# Mutating an antibody against a bacterial helix-and-strand surface

The target is a bacterial plasmid stabilization protein; the chain used here may be one domain of it. The binder is an antibody variable fragment, one heavy and one light chain. All structures here are models, and whether a mutation helped or hurt binding was likewise computed, never tested at the bench.

Target sequence: MAKYRVAFSDRAKKEMLSLSEETFNRIAEGCKRLEENPIPDGKHIKKLKGYESLFRLRVGDYRIVFHWKGSEVNIATILTRQDFGKKY

Starting binder, heavy and light chains: VH: QVQLVESGGGVVQPGRSLRLSCAASGFSIRDFDMHWVRQAPGKGLEWVALIEYKESKKYYADSVKGRFTISRDNSKNTVYLQVNTLRAEDTALYYCARAYSIFSSILKSILKYWGQGTLVTVSS VL: QSVLTQPPSVSAAPGQMVTISCSGSSSKIDEDSVSWYQHLPGTAPKLLIYDVYRRASGIPDRFSGSKSGTSVTLGITGLQTGDEADYYCGTSFISSSYLVFGGGTKLTVL

Structure prediction before any mutation:
Amino acid sequence: MAKYRVAFSDRAKKEMLSLSEETFNRIAEGCKRLEENPIPDGKHIKKLKGYESLFRLRVGDYRIVFHWKGSEVNIATILTRQDFGKKY
Amino acid sequence: QVQLVESGGGVVQPGRSLRLSCAASGFSIRDFDMHWVRQAPGKGLEWVALIEYKESKKYYADSVKGRFTISRDNSKNTVYLQVNTLRAEDTALYYCARAYSIFSSILKSILKYWGQGTLVTVSS
Amino acid sequence: QSVLTQPPSVSAAPGQMVTISCSGSSSKIDEDSVSWYQHLPGTAPKLLIYDVYRRASGIPDRFSGSKSGTSVTLGITGLQTGDEADYYCGTSFISSSYLVFGGGTKLTVL
């Protein structure tokens, strides 16, 4: 049984659906690992400074922004590295 | 390369049972919702059953509830359909299919990969 | 009985275009997540279109999906004799993961 529940916002669902099948599956696999462990590791998962309970997961050229509270992990948006850098 | 290979079909009398198997390769079934779909002679596709990747929750079409049981063995990478109390109307080609994505909440019940099917004939 | 309605058959000559409609008879059907499947005799069904508009990997762009109101449509242009098959729309009920398929449309290429 997964330790955490991973859900996608409506925005993140639309962003996922705009991706190629290959990229979709790579990002989905990354997000599935958050079901077991969303804890920052300084490499793939980092807490975002200046935000309450906001984190990013790195999958290749993509940054997956998620909110984590208790056992709930909520994927907020899927950004390219470049767009992530502009916002965060 | 993703492949699904069904087996276990055959000719049986009404009231008897069969166990259908779906051997998967190229992916781990523990990560995906897995489905059975059938097609009776001269008919269209009919969804039969689903086992969710998480918690192995199971869902069935009304036509088979109480008679069919879907299950899986992740260590053998195989999905099963136990078909009990067979009726003439259960005669069909039975396909195993895999969901498109590991998060069914993003893409509902999209069947990307299908096997070749295994034939069940219920005849007296 | 099918809660997704498709025409039973369509036909056209090679090089022409056809459309196949799929419409739900109930508000319980998720018409925003409709998929299309091609079923050639003797083969496994093949996913063509998902989420109404999106082509599956490896599907040529002469296959397309569209939606108008509650009706979802598969379009096939540049018809080839190899396109002769049965075509099914499929979706789920809004409140569940249960799948439902349309009754199927037989495409004949004359």

Residues are numbered sequentially along each chain, not by an antibody numbering scheme.

## The chemical problem

The site is a greasy patch with a charged rim. Target Val6 and Phe8, on strands, and Met16, Leu17, Phe24 and Ala28, on helices, offer hydrophobic surface. Around them sit the acids Glu21, Glu29 and Glu35 and the bases Lys13 and Lys32. A binder must fill the patch without stranding polar groups in it, and must also answer the charges at the edge.

The starting design addressed the patch mainly with its long CDR-H3. Heavy Phe103 packed among Val6, Phe8, Ala28, Cys31 and Lys32 of the target; heavy Ile106 and Leu107 covered Leu17 and Phe24, with Ile106 also reaching Phe8 and Met16. At the rim, heavy Asp31 paired with target Lys32, heavy Lys54 with target Glu35, and heavy Lys112 with target Glu21. Light Arg54, in CDR-L2, hydrogen-bonded to the backbone of target Leu17. This design was the first baseline.

## Heavy Y53R + A99E + Y100F + I102K

Judged against the baseline, heavy Y53R + A99E + Y100F + I102K was predicted to confer improved binding to the target, and it became the new baseline. In CDR-H2, Tyr53 had hydrogen-bonded to target Glu35; Arg53 formed a salt bridge with it. In CDR-H3, Phe100 kept Tyr100's packing on target Glu21 and Phe24. Lys102 gave up Ile102's contact with target Ala28 but gained a salt bridge with Glu29, still packing on Glu29 and Lys32. Residue 99 had no steady target contact before or after. The new charge pairs may have helped, but four mutations arrived together and none can be credited alone.

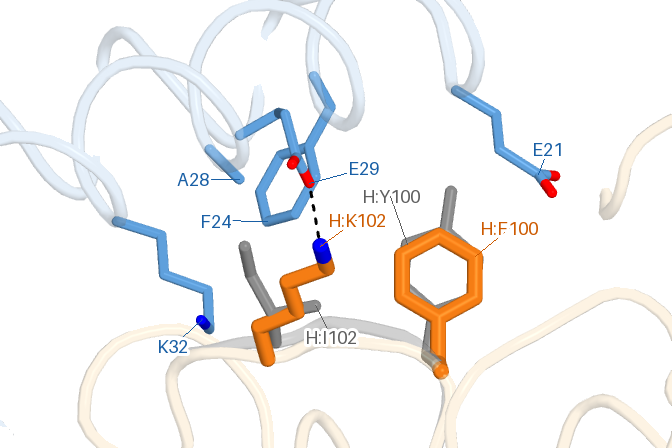
Heavy I102K and Y100F beside target Glu21, Phe24, Ala28, Glu29 and Lys32, with the old side chains gray, the new ones orange and the target's residues blue. Dashes in these pictures mark polar contacts in a single prediction; a bond that most other predictions lack is treated as absent in the text.

## Heavy R53K

Once heavy R53K was introduced, the binder became, by prediction, a much weaker binder, so the baseline stood. Arg53 had held a salt bridge with target Glu35. Lysine carries the same positive charge, yet the model found no dependable placement for the variant, so its contacts cannot be described. Charge alone evidently did not satisfy this position; arginine's larger charged group, able to form more hydrogen bonds, may be what mattered.

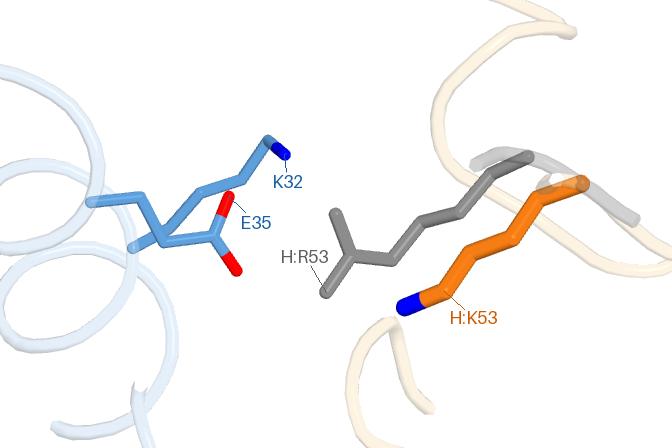
Heavy R53K near target Lys32 and Glu35.

## Heavy R53N + F103W + I106M + light S57T

The heavy R53N + F103W + I106M + light S57T variant looked, in the computation, like a far worse binder than the baseline, and it was dropped. Three of these positions were working in CDR-H2 and CDR-H3: Arg53 paired with target Glu35, Phe103 filled the space between the strands and helices, and Ile106 packed on target Phe8, Met16, Leu17 and Phe24. In CDR-L2, the backbone of light Ser57 hydrogen-bonded to target Glu21. The variant's pose was too uncertain to read. Asparagine has no charge to pair with Glu35, which probably hurt, but the four effects cannot be separated.

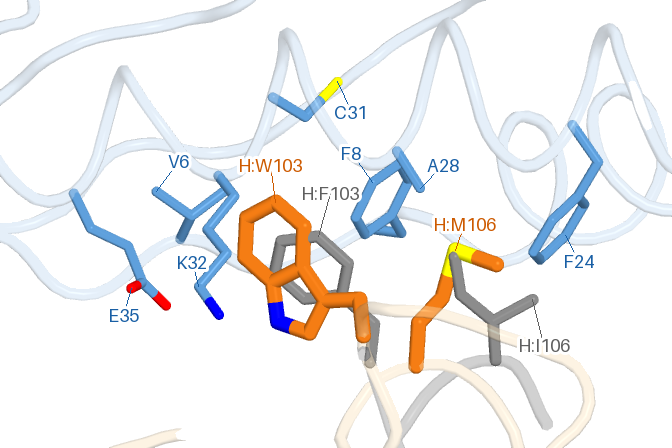
Heavy F103W and I106M among target Val6, Phe8, Phe24, Ala28, Cys31, Lys32 and Glu35.

## Heavy K102D + light R54K

Judged against the baseline, heavy K102D + light R54K was predicted to confer greatly diminished binding, and the baseline was kept. Heavy Lys102 had formed a salt bridge with target Glu29. Light Arg54 had hydrogen-bonded to the backbone of target Leu17 and Leu19 while packing on Ser18. No trustworthy pose emerged for the pair. An aspartate at 102 would put a negative charge near Glu29, a likely source of repulsion, though the share owed to light R54K remains unknown.

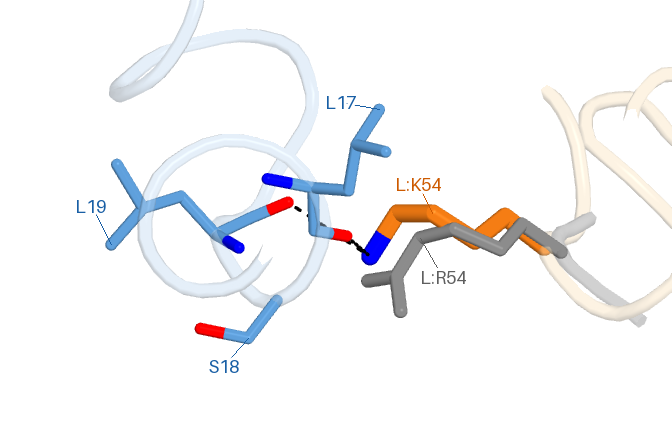
Light R54K near target Leu17, Ser18 and Leu19.

## Heavy F103K

Once heavy F103K was introduced, the binder became a far weaker one in the prediction, and the mutation was not carried forward. Phe103, in the middle of CDR-H3, had packed on target Val6, Phe8, Ala28, Cys31, Lys32 and Glu35. The modelling could not place the variant reliably. As a single mutation this is easy to read: a charged side chain is a poor replacement for an aromatic ring in a largely greasy pocket, and here it would also sit close to the positive charge of Lys32.

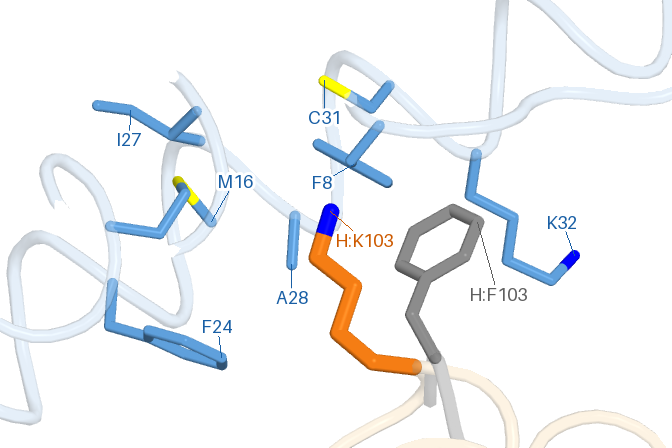
Heavy F103K, laid onto the earlier design's pose, near target Phe8, Met16, Phe24, Ile27, Ala28, Cys31 and Lys32.

## Heavy F100H

The heavy F100H variant looked like a far worse binder than the baseline, according to the prediction, so Phe100 stayed. That CDR-H3 side chain had packed on target Glu21 and Phe24. Histidine is also aromatic, but it is smaller and more polar, and probably gave up some of the hydrophobic contact with Phe24. This remains an inference, because the variant had no well-defined pose to inspect.

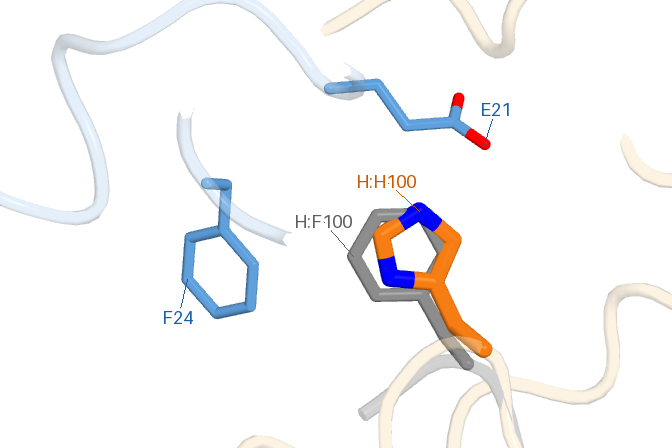
Heavy F100H, laid onto the earlier design's pose, near target Glu21 and Phe24.

## Heavy K112R

Judged against the baseline, heavy K112R was predicted to confer greatly improved binding, and it became the new baseline. Lys112, towards the end of CDR-H3, had formed a salt bridge with target Glu21. Arg112 kept that salt bridge and also packed against the same residue. Elsewhere, heavy Arg53 gained packing on target Lys32, while heavy Phe103 lost its contact with Glu35. Arginine's larger charged group probably engaged the glutamate more fully.

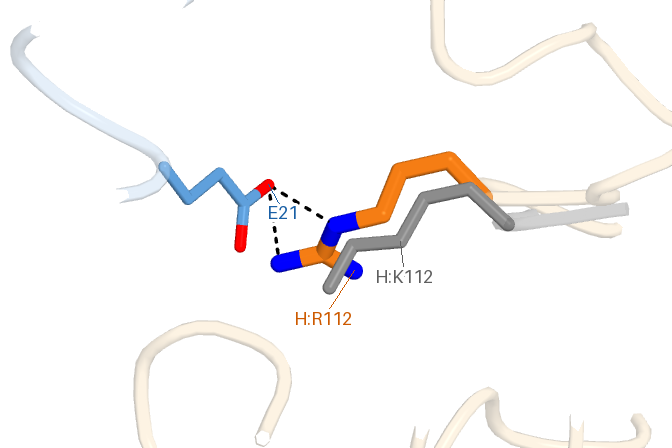
Heavy K112R beside target Glu21.

## Heavy R30S + light A56P

Once heavy R30S + light A56P was introduced, the binder became a tighter binder by prediction, and both mutations were carried forward. The contacts offer no explanation. Heavy residue 30, in CDR-H1, had no steady contact with the target as arginine or as serine. Light residue 56, in CDR-L2, only grazed target Glu21 as alanine, and did the same as proline. The gain cannot be assigned to either mutation.

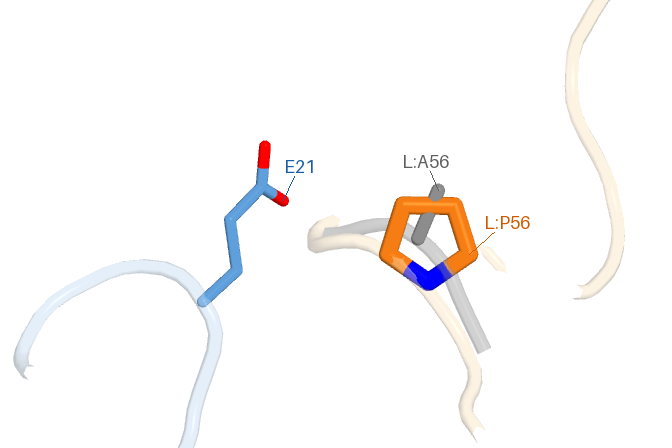
Light A56P near target Glu21.

## Heavy R112G

The heavy R112G variant looked, by computation, like a much worse binder than the baseline, which therefore remained in place. Arg112 had been holding its salt bridge with target Glu21. Glycine has no side chain to offer that acid, so losing the charge pair is the likeliest reason. The model gave no firm pose for the variant, leaving any wider change in CDR-H3 unseen.

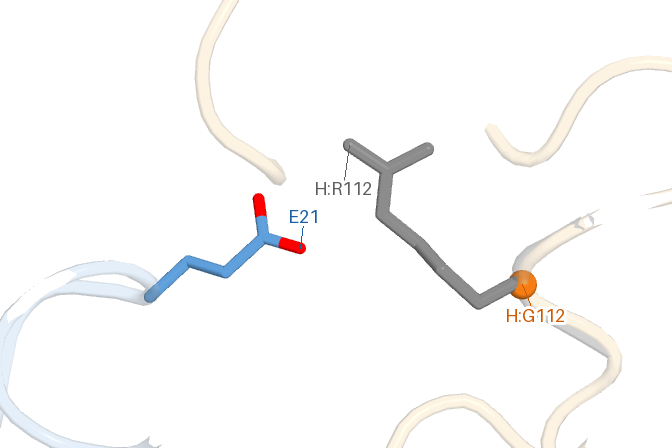
Heavy R112G, laid onto the earlier design's pose, near target Glu21.

## Light R54D

Judged against the baseline, light R54D was predicted to confer greatly diminished binding, and Arg54 was retained. From CDR-L2, the arginine side chain had hydrogen-bonded to the backbone of target Leu17 and packed on Ser18. Aspartate is much shorter and carries the opposite charge, so it probably could not take over those contacts. The variant's own contacts could not be determined with any confidence.

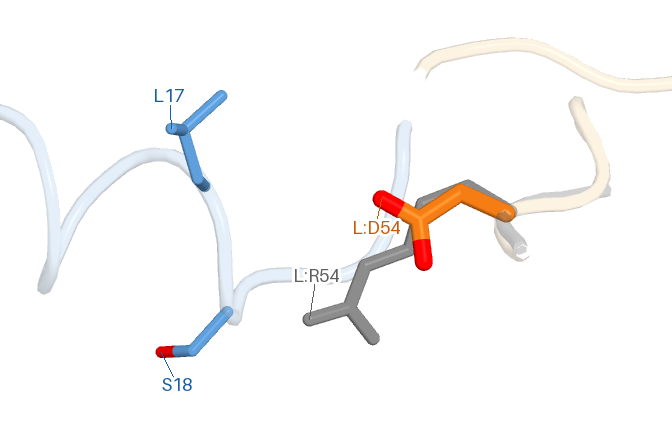
Light R54D, laid onto the earlier design's pose, near target Leu17 and Ser18.

## Heavy K102I

Once heavy K102I was introduced, the binder became, in the prediction, a tighter binder, and the variant became the new baseline. Lys102 had packed on target Glu29 and Lys32 and formed a salt bridge with Glu29. Ile102 surrendered the salt bridge but packed on Ala28 as well as Glu29 and Lys32. Light Arg54 gained packing on target Leu17, while heavy Arg53 lost its packing on Lys32. The greasy contact with Ala28 may have outweighed the lost charge pair. The mutation also restored the starting residue, so the earlier gain of the four-mutation variant should not be put down to I102K.

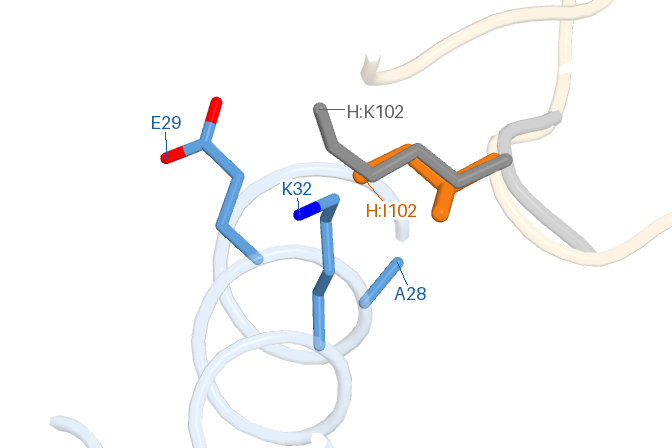
Heavy K102I near target Ala28, Glu29 and Lys32.

## Heavy F103Y + light D51G

The heavy F103Y + light D51G variant looked like a far worse binder than the baseline in the computed comparison, and it was set aside. Tyr103 still packed on target Val6, Phe8, Ala28 and Cys31, and added Glu35. It even gained hydrogen bonds to Glu35 and to the backbone of Cys31 and Lys32. Light Asp51, in CDR-L2, had only brushed Leu17, and Gly51 made no steady contact; light Arg54 lost its packing on Leu17. More hydrogen bonds did not mean better predicted binding. Placing tyrosine's polar hydroxyl in this greasy region may have cost more than it returned, though light D51G could also have contributed.

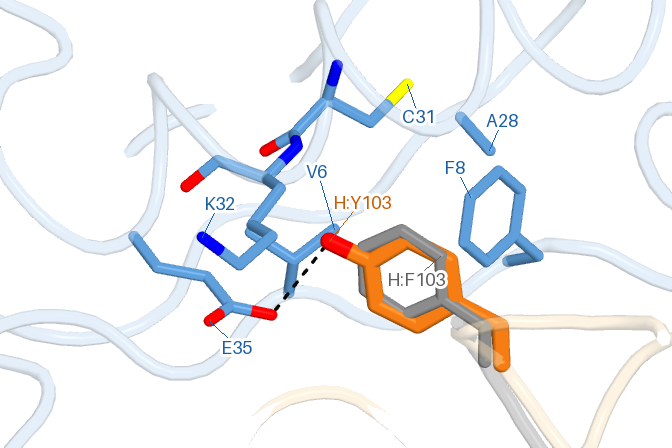
Heavy F103Y among target Val6, Phe8, Ala28, Cys31, Lys32 and Glu35.

## Heavy D31Q + F100N + S101I + L107W

Judged against the baseline, heavy D31Q + F100N + S101I + L107W was predicted to confer much poorer binding, so none of the four was kept. In CDR-H1, Asp31 had formed a salt bridge with target Lys32. In CDR-H3, Phe100 packed on Glu21 and Phe24, Ser101 on Phe24, and Leu107 on Leu17 and Phe24. The variant had no pose worth interpreting. Swapping Phe100 for polar asparagine beside Phe24 was probably harmful, but the mutations cannot be ranked against one another.

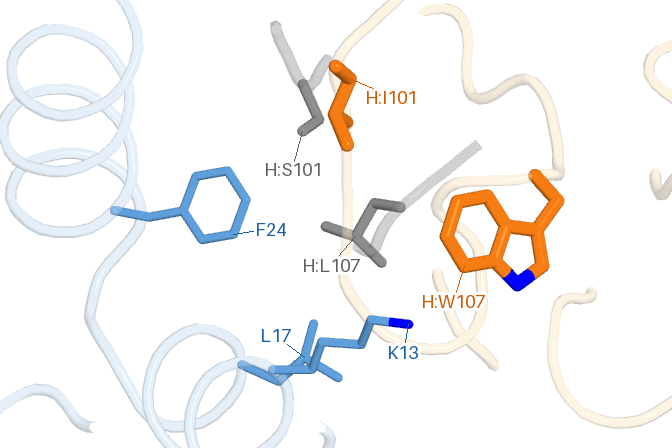
Heavy L107W and S101I, laid onto the earlier design's pose, near target Lys13, Leu17 and Phe24.

## Heavy L107I

Once heavy L107I was introduced, the binder became neither a tighter nor a weaker one, by prediction, and the baseline was left unchanged. Leu107 had packed on target Leu17 and Phe24; Ile107 kept only the Leu17 contact. Light Arg54 shifted its packing from Leu17 to Ser18. Leucine and isoleucine are equally greasy and similar in size, which probably explains why so little changed.

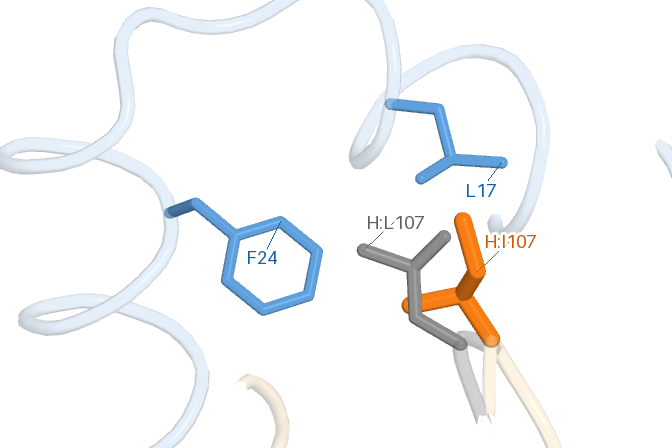
Heavy L107I near target Leu17 and Phe24.

## Heavy D31S + F100M + light R54Q + S57W

The heavy D31S + F100M + light R54Q + S57W variant looked, as modelled, like a far worse binder than the baseline, and it was rejected. Ser31 still packed on target Lys32 but had no salt bridge with it. Met100 kept contact with Glu21 and lost Phe24. Light Gln54 lost the hydrogen bond to the backbone of Leu17 and merely skimmed that residue. Light Trp57 preserved the backbone hydrogen bond to Glu21. The combined loss of charge pairing and packing is a reasonable explanation, with no way to divide the blame.

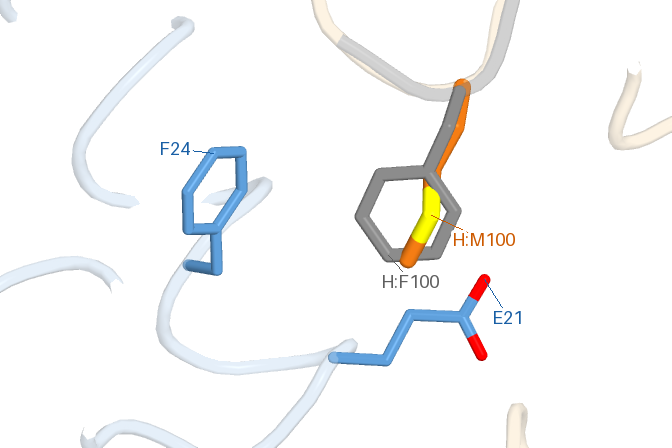
Heavy F100M near target Glu21 and Phe24.

## Heavy F103L + Y113F

Judged against the baseline, heavy F103L + Y113F was predicted to confer greatly diminished binding, and Phe103 remained. Leu103 packed only on target Phe8 and Ala28, losing Val6, Cys31 and Lys32. Heavy Tyr113 had made only marginal contact with Glu21, and Phe113 made none that was steady. Light Arg54 also lost its packing on Leu17. Leucine is greasy but smaller than phenylalanine and lacks its ring, so it probably left the pocket underfilled.

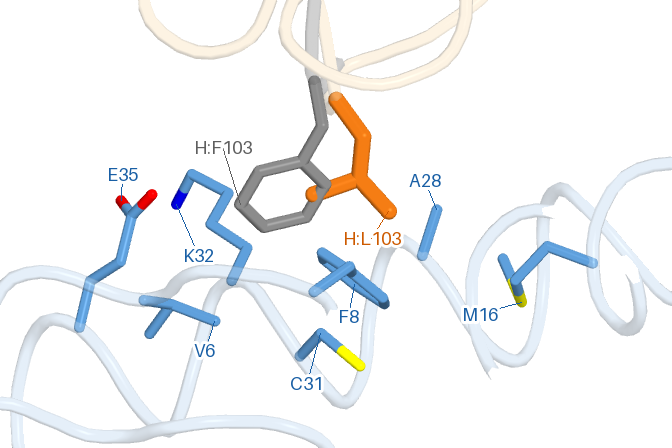
Heavy F103L among target Val6, Phe8, Met16, Ala28, Cys31, Lys32 and Glu35.

## Heavy F103H

Once heavy F103H was introduced, the binder became a weaker binder in the prediction, and the baseline held. His103 packed on target Phe8, Ala28, Cys31 and Lys32 and gained a hydrogen bond to the backbone of Ala28, but lost Val6. Light Arg54 again lost its packing on Leu17. Histidine keeps an aromatic ring, yet its polarity probably suits this greasy pocket less well than phenylalanine does.

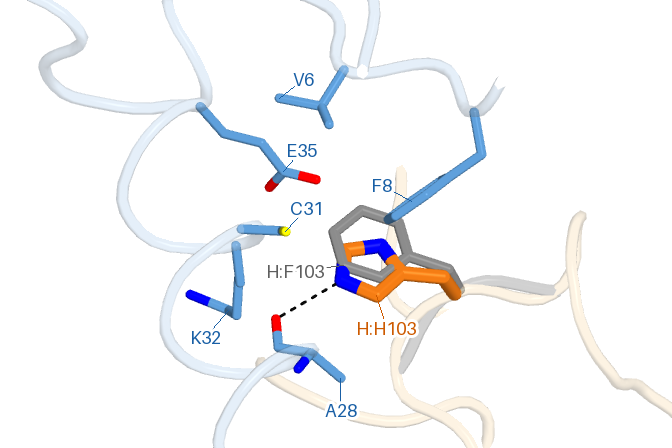
Heavy F103H among target Val6, Phe8, Ala28, Cys31, Lys32 and Glu35.

## Heavy S105D + I106L + I110V + R112K

The heavy S105D + I106L + I110V + R112K variant looked like neither a better nor a worse binder than the baseline, by prediction, so it did not replace it. Asp105 gained a hydrogen bond to the backbone of target Phe8 and packed on Lys13, both of which Ser105 had hardly touched. Leu106 exchanged Leu17 for Lys13 while keeping Phe8, Met16 and Phe24. Residue 110 had no steady contact either way, and Lys112 retained the salt bridge with Glu21. Light Arg54 lost its packing on Leu17. Gains and losses may have cancelled out, but the combination cannot show which did what.

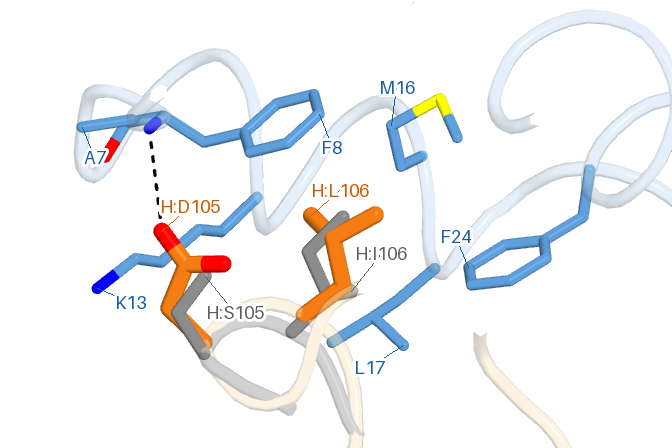
Heavy I106L and S105D near target Ala7, Phe8, Lys13, Met16, Leu17 and Phe24.

## The overall best design

The best design was the one reached with heavy K102I. Relative to the start it carried heavy R30S + Y53R + A99E + Y100F + K112R + light A56P, with heavy Ile102 back in its original place. It was predicted to bind far better than the starting design, and its modelled interface was confident.

Final binder, heavy and light chains: VH: QVQLVESGGGVVQPGRSLRLSCAASGFSISDFDMHWVRQAPGKGLEWVALIERKESKKYYADSVKGRFTISRDNSKNTVYLQVNTLRAEDTALYYCAREFSIFSSILKSILRYWGQGTLVTVSS VL: QSVLTQPPSVSAAPGQMVTISCSGSSSKIDEDSVSWYQHLPGTAPKLLIYDVYRRPSGIPDRFSGSKSGTSVTLGITGLQTGDEADYYCGTSFISSSYLVFGGGTKLTVL

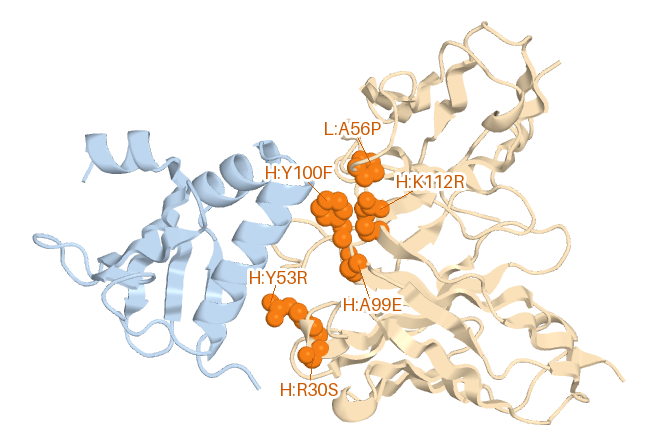
The whole final complex, with the target pale blue, the binder pale orange and the side chains that differ from the start shown as orange spheres.

## What this target wants from a binder

The predictions favored a greasy CDR-H3 core held in place by charges at its edge. Heavy 103 was the most demanding position. Phenylalanine was preferred over every replacement tried; lysine and histidine failed as single mutations, while tryptophan, tyrosine and leucine failed in company. Extra hydrogen bonds did not rescue tyrosine or histidine, so polar groups there are best avoided.

Heavy 100 also favored phenylalanine: histidine alone was much worse, and asparagine and methionine appeared only in failed combinations. At heavy 102, isoleucine beat lysine directly, and aspartate is a doubtful choice near target Glu29. Heavy 107 accepted leucine or isoleucine equally. Heavy 106 should probably stay greasy, though its replacements were never tested alone.

At the rim, heavy 53 favored arginine opposite target Glu35, and lysine was not an adequate substitute. Heavy 112 needs a positive charge for target Glu21. Arginine clearly beat lysine when tested alone, but lysine was tolerated in one combination, so that preference is less than absolute. Light 54 favored arginine to reach the backbone of target Leu17; aspartate should be avoided, while lysine and glutamine were seen only in failed combinations. Heavy Asp31 is worth keeping for target Lys32, although its role was never isolated.

Finally, heavy R30S + light A56P improved the prediction without any visible change in contacts, a reminder that a contact list does not explain everything.